# Fitting antibody loops to a bacterial LigD

The starting design is an antibody Fv that finds no well-defined position on its target, DNA polymerase ligase (LigD) from Nocardioides psychrotolerans, possibly a single domain of it. All structures and changes in binding here come from computation, with nothing measured.

Target: MGQHGAVSVRPVFVLHEHHRPRHHFDLRLEEHGVLRSWAVPKGLPTSSQHDRLAVAVDDHDLDHATYTDEHKEIADHGWWELLDRTDKRSLIELHGTAGARRYALIDTGRDWLVHLTKEQP

Starting Fv: VH: QVQLQQSGPELVKPGASVKMSCKASGYIFKYSHMGWVKQRTGQGLEWIGEINPYRGNTYYNEKFKDKATLTADKSSNTAYMQLSSLTSEDSAVYFCARMLVPAEEDEAYWGQGTTVTVSS VL: DIELTQSPASLSASVGETVTITCRASGNIKNSLAWYQQKQGKSPQLLVYKASNLADGVPSRFSGSGSGTQYSLKINSLQPEDFGSYYCQHLYNWPPFTFGGGTKLEIK

Computed backbone of the complex, before any changes:
């Protein structure tokens, strides 16, 4: 019988906080050997009533997940899980320092949105 | 504080082209779409199009797709609009505007306008 | 493309009166509607976003309401500085993000 330990890898996420050129955040998700990245100028949503703009930006190498400098710090980090995916929408769960939160990443074609889902773990 | 500073007035002849600028400060230019709006004297506002400065992709109102060309320079925080094949119908004030963020709000910022006068 | 029909096109009122301007969309825009004020010779200024939220610094005598295809801007107790032109704009889904035809609010 096959063993499936190789499929239990926990992909990392990091939420970087930048203070230059002006205050903003970057969400980075490990997927397919890189950190897929979005600038999220106002950070992740804290209410299911208010989505946040996400600007897809270039991928980063995986070692960037722990990178900091005098203008960049880690606001949150951990691992993430893909719960569901369609052409335009990814339902994800971020397992960060304060626990798990579930979001939808929505590709509108024009921009991305991050939505805090009403249902939470 | 967000500011959008537009280039000065243009007096041009029919058939010519004009390129105007919109220099942004007070926010991260490359992370917001820049829109452009036309207003003829005594008339309402017409949406021309917008540009995503990070990727350079553009979206146009069909009325303006053969008239206006939008570009952006991330390094100088400046958006540009070129109008071609000018006629008297192109005489107007043209505004740049930082587009509303669909997720949150809450602020729209407009430049002061660039007046284009097309005369022979 | 979503079209916005704004009414009335012009309106005369006295200081202290309450007025209502309407904006009808040709399709459901799910509250993705902004209201702007434009004074003669100036750039438009945001009053209301997402149909009902007042922009920072806007007096509470302004209010936005509506849903679906029907939206309104109400101005209670008009002040002298409220006279000018008003425009609605939709920001729903995909461009073009069109404007209503405008309402010119004049002193009676």
């Amino acid at each position: 019988m096959g063993q499936h330990g190789a499929v239990s890898v926990r992909p990392v996420f990091v939420l970087h906080e930048h203070h230059r050129p002006r205050h903003h955040f970057d969400l980075r998700l490990e997927e397919h050997g890189v950190l897929r990245s979005w600038a999220v100028p106002k950070g992740l949503p804290t209410s299911s009533q208010h989505d946040r703009l996400a600007v897809a930006v270039d991928d980063h190498d995986l070692d960037h997940a722990t990178y900091t400098d005098e203008h960049k710090e880690i606001a949150d980090h951990g691992w993430w899980e893909l719960l569901d995916r369609t052409d335009k929408r990814s339902l994800i769960e971020l397992h960060g320092t304060a626990g798990a939160r579930r979001y939808a990443l929505i590709d509108t074609g024009r921009d991305w949105l991050v939505h805090l889902t009403k249902e939470q773990p | 504080q967000v500011q959008l500073q537009q280039s000065g007035p243009e007096l041009v002849k029919p058939g010519a082209s004009v390129k105007m600028s919109c220099k942004a400060s007070g926010y991260i230019f490359k992370y917001s779409h820049m829109g452009w709006v036309k207003q003829r004297t005594g008339q309402g506002l017409e949406w021309i199009g917008e540009i995503n400065p990070y990727r350079g992709n553009t979206y146009y109102n069909e009325k303006f797709k053969d008239k206006a060309t939008l570009t952006a320079d991330k390094s100088s925080n400046t958006a540009y609009m070129q109008l071609s094949s000018l006629t008297s119908e192109d005489s107007a004030v043209y505004f740049c505007a930082r587009m509303l963020v669909p997720a949150e709000e809450d602020e729209a910022y407009w430049g002061q306008g660039t007046t284009v006068t097309v005369s022979s | 493309d979503i079209e916005l029909t704004q009414s009335p096109a012009s309106l005369s009122a006295s200081v202290g009166e309450t007025v209502t301007i309407t904006c009808r969309a040709s399709g459901n825009i799910k509250n993705s509607l902004a209201w702007y004020q434009q004074k003669q010779g100036k750039s438009p200024q945001l009053l209301v976003y997402k149909a009902s939220n007042l922009a920072d610094g806007v007096p509470s005598r302004f209010s936005g309401s509506g849903s679906g295809t029907q939206y309104s801007l109400k101005i209670n107790s008009l002040q002298p500085e409220d006279f000018g032109s008003y425009y609605c704009q939709h920001l729903y889904n995909w461009p073009p993000f069109t404007f209503g035809g405008g309402t010119k609010l004049e002193i009676k």

HC and LC mark the binder's heavy and light chains, each numbered sequentially; residues without either label belong to the target. Each trial modifies the incumbent, the best design so far.

## The HC loops and LC CDR3

Trial 1 changes HC tyrosine 27 to glutamate, histidine 33 to serine and tyrosine 54 to tryptophan. With the incumbent unplaced, none has an assignable contact. Predicted binding is reduced, and the Fv remains unplaced.

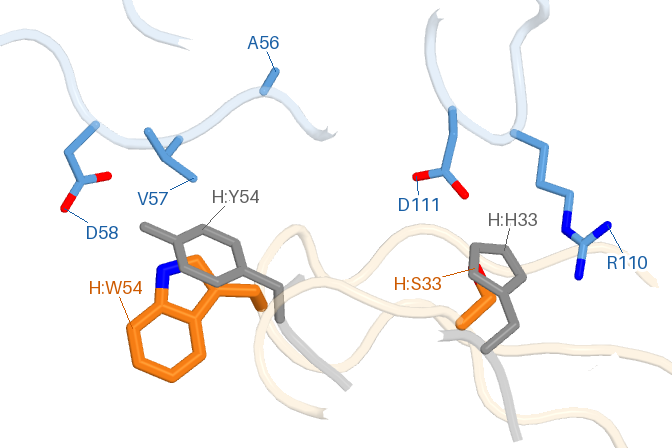
HC Trp54 and Ser33 with target Ala56, Val57, Asp58 and Arg110; in close-ups, old side chains are gray, new ones orange and target residues blue. In every panel, a dashed line is a polar contact in that particular model; the text follows the consensus of the predictions, so the two can differ.

Trial 2 takes HC glycine 26 to serine and tyrosine 27 to arginine, plus LC proline 95 to phenylalanine. It is predicted to bind worse, though with some doubt. No reliable pose emerges to explain why.

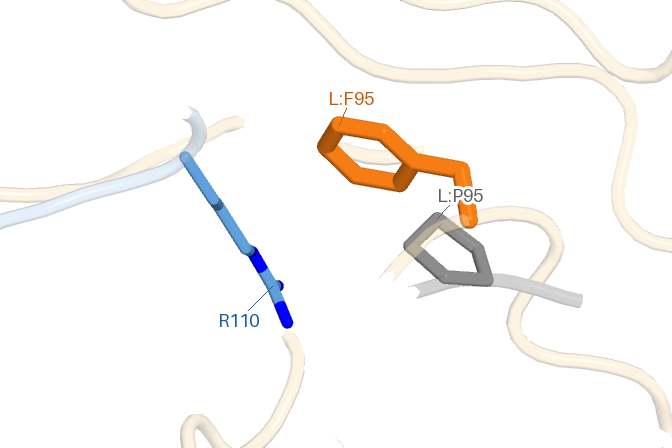
LC proline 95 to phenylalanine, with target Arg110.

Trial 3 enlarges part of HC CDR3: valine 101 to leucine, proline 102 to tyrosine and alanine 103 to glutamine. This is predicted to weaken binding, and the added bulk brings no definite interface.

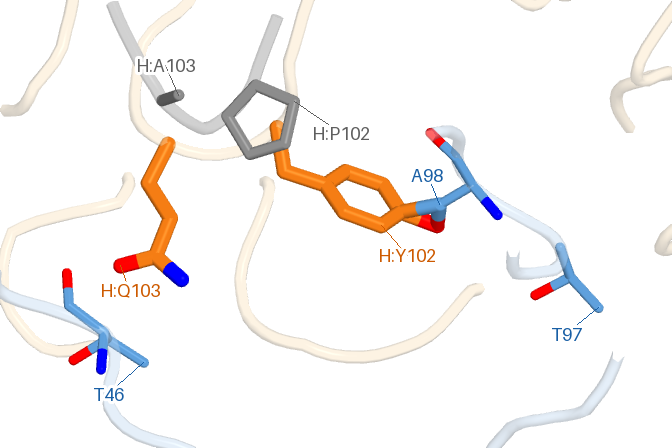
HC Gln103 and Tyr102 with target Thr46, Thr97 and Ala98, the old binder overlaid on the new pose.

Trial 4 combines HC histidine 33 to phenylalanine with LC proline 95 to aspartate and phenylalanine 97 to valine. Predicted binding is reduced, with placement still uncertain.

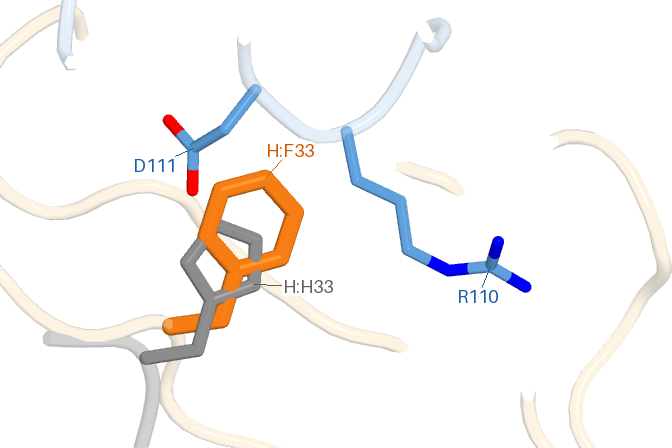
HC histidine 33 to phenylalanine, with target Arg110 and Asp111.

Trial 5 changes HC tyrosine 54 to arginine, adding positive charge, and glutamate 104 to aspartate, shortening an acid. The variant is predicted to bind worse and offers no dependable contacts to interpret.

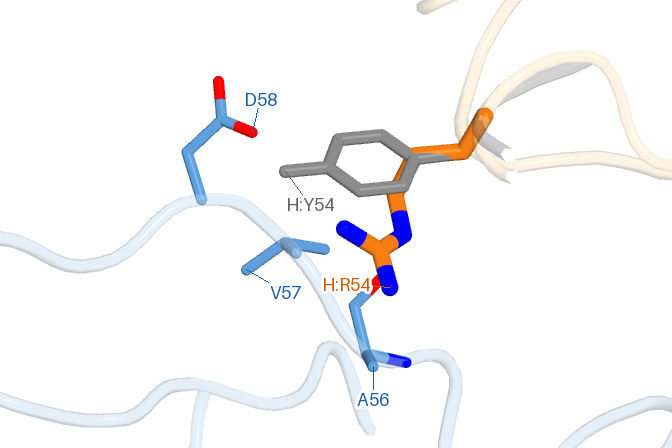
HC Arg54 with target Ala56, Val57 and Asp58, the old binder overlaid on the new pose.

Trial 6 alters backbone freedom in two loops, with HC glycine 26 to proline and proline 102 to phenylalanine. The pair is predicted to weaken binding, and the pose stays unresolved.

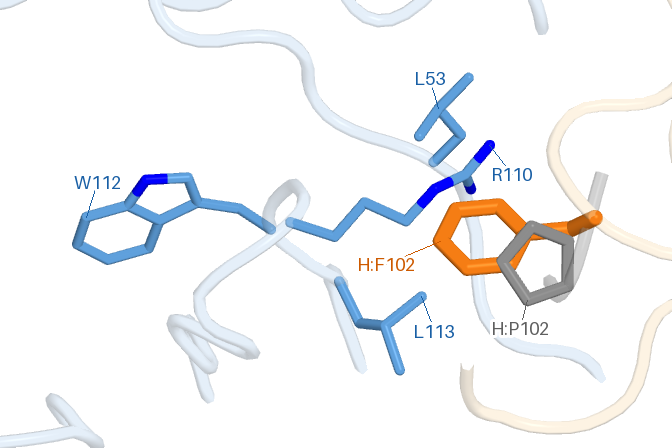
HC proline 102 to phenylalanine, with target Leu53, Arg110, Trp112 and Leu113.

In trial 7, HC proline 102 to alanine accompanies glutamate 104 to tyrosine. Predicted binding is reduced, again without a structural explanation.

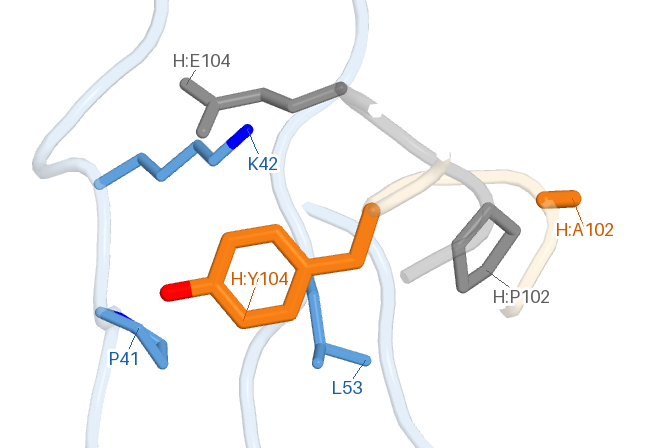
HC Tyr104 and Ala102 with target Pro41, Lys42 and Leu53, the old binder overlaid on the new pose.

Trial 8 makes HC CDR3 less acidic through valine 101 to arginine and glutamate 105 to glutamine. It is predicted to bind worse and does not settle on a site.

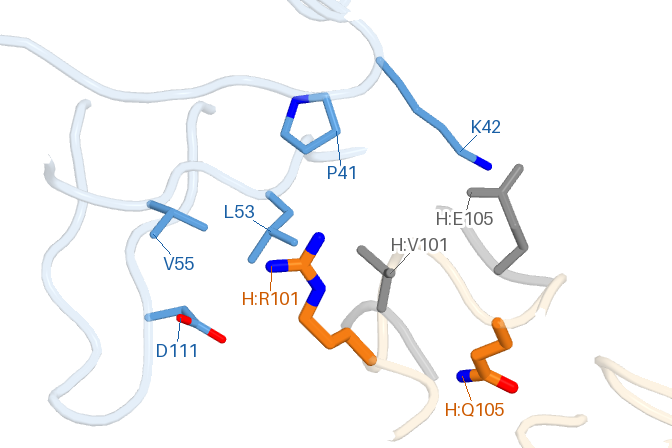
HC Arg101 and Gln105 with target Pro41, Lys42, Leu53, Val55 and Asp111.

Trial 9 repeats HC tyrosine 54 to arginine and glutamate 104 to aspartate, adding alanine 108 to serine. Predicted binding is reduced relative to the starting design, still the incumbent, and no clear pose appears.

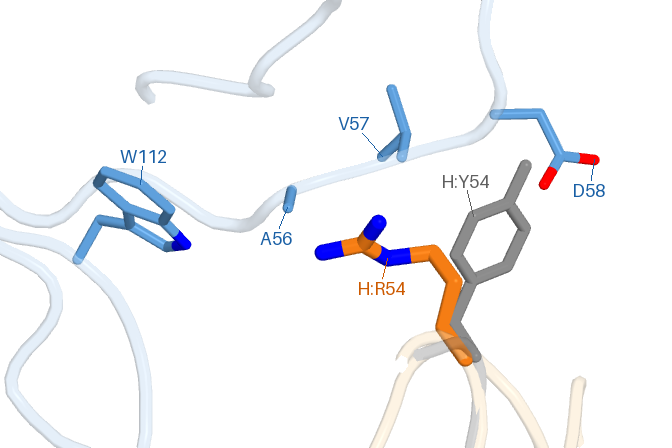
HC Arg54 with target Ala56, Val57, Asp58 and Trp112, the old binder overlaid on the new pose.

## HC CDR1 and CDR2

Trial 10 rewrites adjacent CDR1 residues, none with a known contact: HC lysine 30 to glutamate, tyrosine 31 to phenylalanine and serine 32 to tyrosine. It is predicted to bind far better and becomes the incumbent.

The Fv now has a defined pose. HC Phe31 rests against His24, Ala39 and Pro41, HC Tyr32 lies on Pro41 and Leu53, and HC Glu30 just grazes Val55. This patch is largely nonpolar, so removing a hydroxyl at 31 and adding a ring at 32 plausibly lets the loop bury it more effectively. The substitutions arrive together, so none can take sole credit.

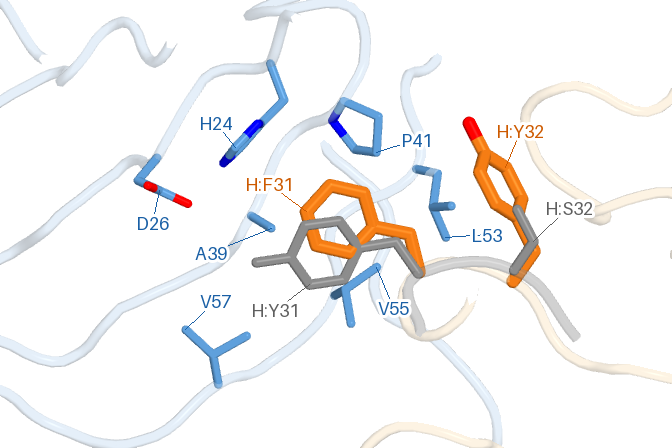
HC Phe31 and Tyr32 with target His24, Ala39, Pro41, Leu53 and Val55.

Trial 11 changes HC isoleucine 28 to arginine, tyrosine 54 to tryptophan and leucine 100 to methionine. HC Ile28 nestles against Pro21, Arg22 and His24. HC Tyr54 leans on Val57 and hydrogen-bonds to the Asp58 backbone, while HC Leu100 has no consistent partner.

The combination is predicted to weaken binding greatly, and the defined pose disappears. Arginine at 28 may sacrifice nonpolar packing while bringing positive charge near Arg22, and tryptophan lacks tyrosine's hydroxyl. Without a pose, both explanations are tentative.

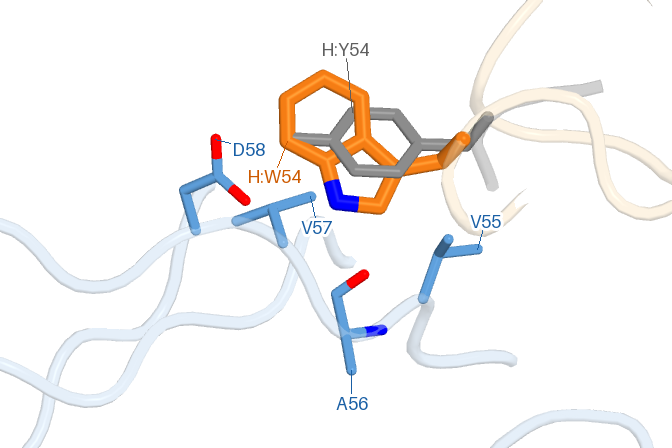
HC tyrosine 54 to tryptophan, with target Val55, Ala56, Val57 and Asp58.

Trial 12 takes HC tyrosine 54 to arginine and tyrosine 59 to arginine. The first ring sits by Val57 and Asp58, the second against Arg110. Predicted binding is improved, and both substitutions are kept.

HC Arg54 retains the Val57 packing and hydrogen-bonds to the Ala56 backbone, a job suited to its long stem and donor-rich tip. HC Arg59 only brushes Gly109 and Arg110. Meanwhile, backbone hydrogen bonds from HC His33 to Arg110 and HC Arg55 to Ala56 vanish, as does the salt bridge between HC Glu104 and Lys42, so the contacts do not readily explain the gain. Arginine 54 also appeared in trials 5 and 9; any benefit may depend on the new CDR1 or its companion substitution.

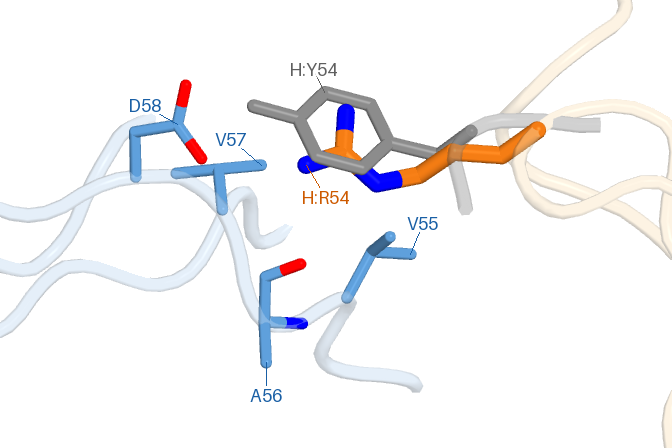
HC tyrosine 54 to arginine, with target Val55, Ala56, Val57 and Asp58.

## HC CDR3

Trial 13 changes HC leucine 100 to proline, valine 101 to serine and glutamate 104 to aspartate. HC Leu100 makes no lasting contact, HC Val101 skims Arg110 and Asp111, and HC Glu104 skims Asp51 and Arg52. The set is predicted to strengthen binding and gives the new incumbent.

HC Asp104 forms a salt bridge with Lys42, HC Ser101 settles on Leu53, and HC Pro100 lightly touches Arg110. HC Pro102 gains packing on Asp111, while HC Tyr32 loses Pro41 and HC Ala103 loses Asp51. Proline and the smaller side chains may reshape the loop so its acid meets the lysine. Aspartate 104 did not rescue the unplaced Fv in trials 5 and 9, so context probably matters here too.

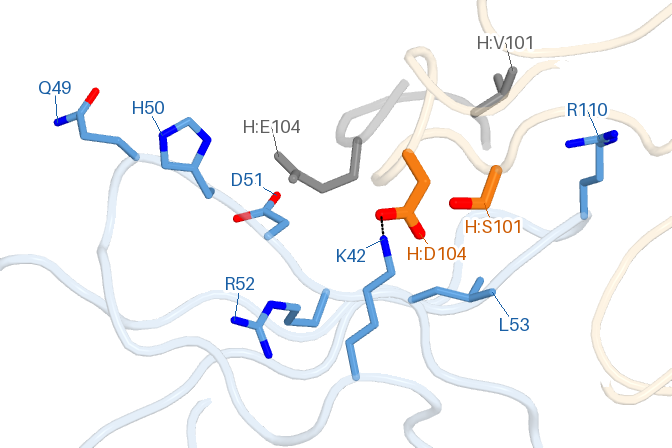
HC Asp104 and Ser101 with target Lys42, Asp51, Arg52, Leu53 and Arg110.

## The nonpolar patch and the Arg110 loop

Trial 14 combines HC tyrosine 32 to histidine with LC alanine 55 to glutamate and asparagine 93 to glutamate. HC Tyr32 presses on Leu53, LC Ala55 has no steady partner, and LC Asn93 grazes Arg110. This variant is predicted to bind worse.

HC His32 hardly reaches Leu53, suggesting that a smaller, more polar ring covers the leucine poorly. Neither glutamate earns a salt bridge: LC Glu55 stays unengaged and LC Glu93 merely grazes Arg110. The incumbent's like-charge approach between HC Arg59 and Arg110 disappears, evidently without compensating.

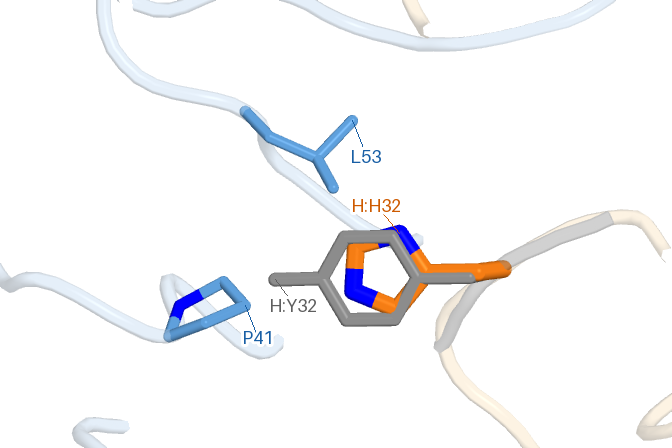
HC tyrosine 32 to histidine, with target Pro41 and Leu53.

Trial 15 changes HC phenylalanine 31 to leucine, LC tryptophan 94 to tyrosine and LC phenylalanine 97 to aspartate. HC Phe31 spans His24, Ala39, Pro41 and Val55; LC Trp94 covers Gly109 and Arg110; LC Phe97 also lies against Arg110. Predicted binding is reduced.

HC Leu31 keeps only Ala39 and Val55. LC Tyr94 packs on and hydrogen-bonds to Arg110 but gives up Gly109, and LC Asp97 finds no stable contact despite its complementary charge. HC Ser101 also leaves Leu53, and HC Pro102 leaves Asp111. Lost packing likely outweighs both the new hydrogen bond and HC Arg59 moving clear of Arg110.

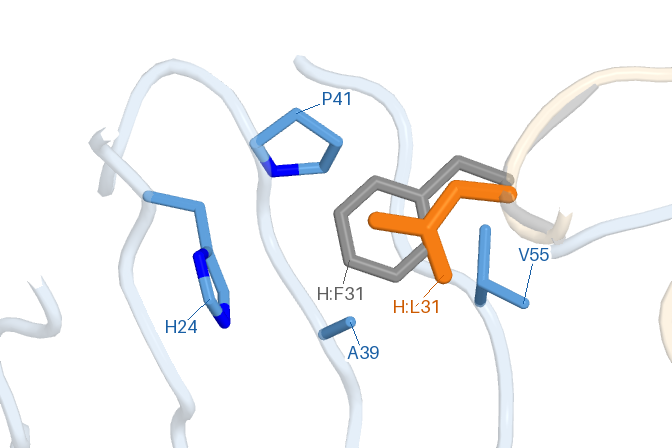
HC phenylalanine 31 to leucine, with target His24, Ala39, Pro41 and Val55.

Trial 16 takes HC glycine 26 to threonine, arginine 59 to leucine and proline 100 to aspartate. HC Gly26 hydrogen-bonds to Arg22 through its backbone, HC Arg59 sits near the like-charged Arg110, and HC Pro100 brushes that same arginine. The substitutions are predicted to weaken binding.

HC Thr26 preserves the backbone bond, HC Leu59 has no steady contact, and HC Asp100 only brushes Arg110. HC Tyr32 regains Pro41 and HC Asp106 bridges to Lys42, but HC Ser101 loses Leu53 and HC Pro102 loses Asp111. Removing the proline may loosen CDR3, though the mixed contact changes leave the cause uncertain.

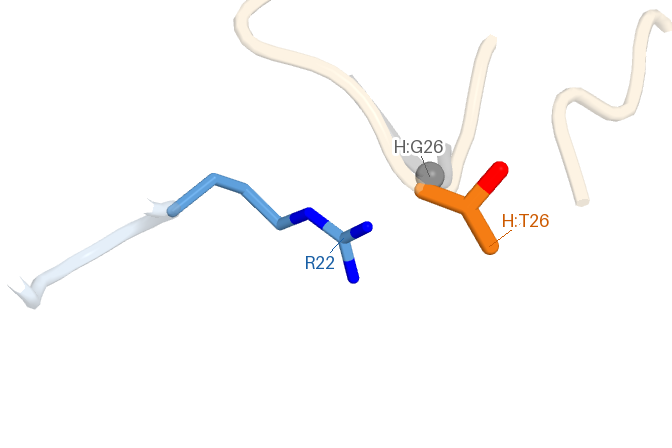
HC glycine 26 to threonine, with target Arg22.

## What the target asks of a binder

The best design is the incumbent from trial 13, carrying the substitutions of trials 10, 12 and 13. It has a well-defined modelled interface and is predicted to bind far better than the start.

Final Fv: VH: QVQLQQSGPELVKPGASVKMSCKASGYIFEFYHMGWVKQRTGQGLEWIGEINPRRGNTRYNEKFKDKATLTADKSSNTAYMQLSSLTSEDSAVYFCARMPSPADEDEAYWGQGTTVTVSS VL: DIELTQSPASLSASVGETVTITCRASGNIKNSLAWYQQKQGKSPQLLVYKASNLADGVPSRFSGSGSGTQYSLKINSLQPEDFGSYYCQHLYNWPPFTFGGGTKLEIK

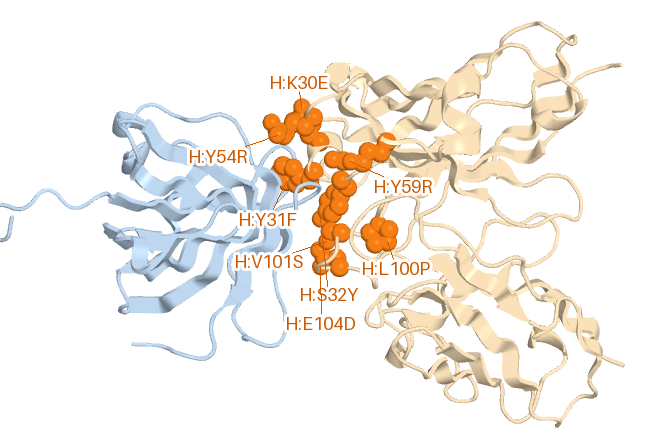
The final complex, target pale blue and binder pale orange, with side chains that differ from the start as orange spheres.

Although no substitution is tested alone, the predictions favor a hydrophobic HC CDR1: isoleucine 28 against Pro21, Arg22 and His24, phenylalanine 31 across His24, Ala39, Pro41 and Val55, and tyrosine 32 on Leu53. Beside it, they favor HC Arg54, which can both pack on Val57 and donate a hydrogen bond to the Ala56 backbone.

In HC CDR3, they favor prolines at 100 and 102, the latter against Asp111 and Leu113, small residues at 101 and 103 by Leu53, and acids at 104 and 107 paired with Lys42. Arg110 is best served in these models by rings from HC His33, LC Trp94 and LC Phe97, plus a salt bridge from HC Glu50.

They argue against putting charge at HC 28, shrinking the CDR1 aromatics, or trading the rings around Arg110 for smaller or acidic groups. The acids tried at LC 93, LC 97 and HC 100 form no salt bridge with it, so nearby opposite charge is a poor substitute for modelled fit.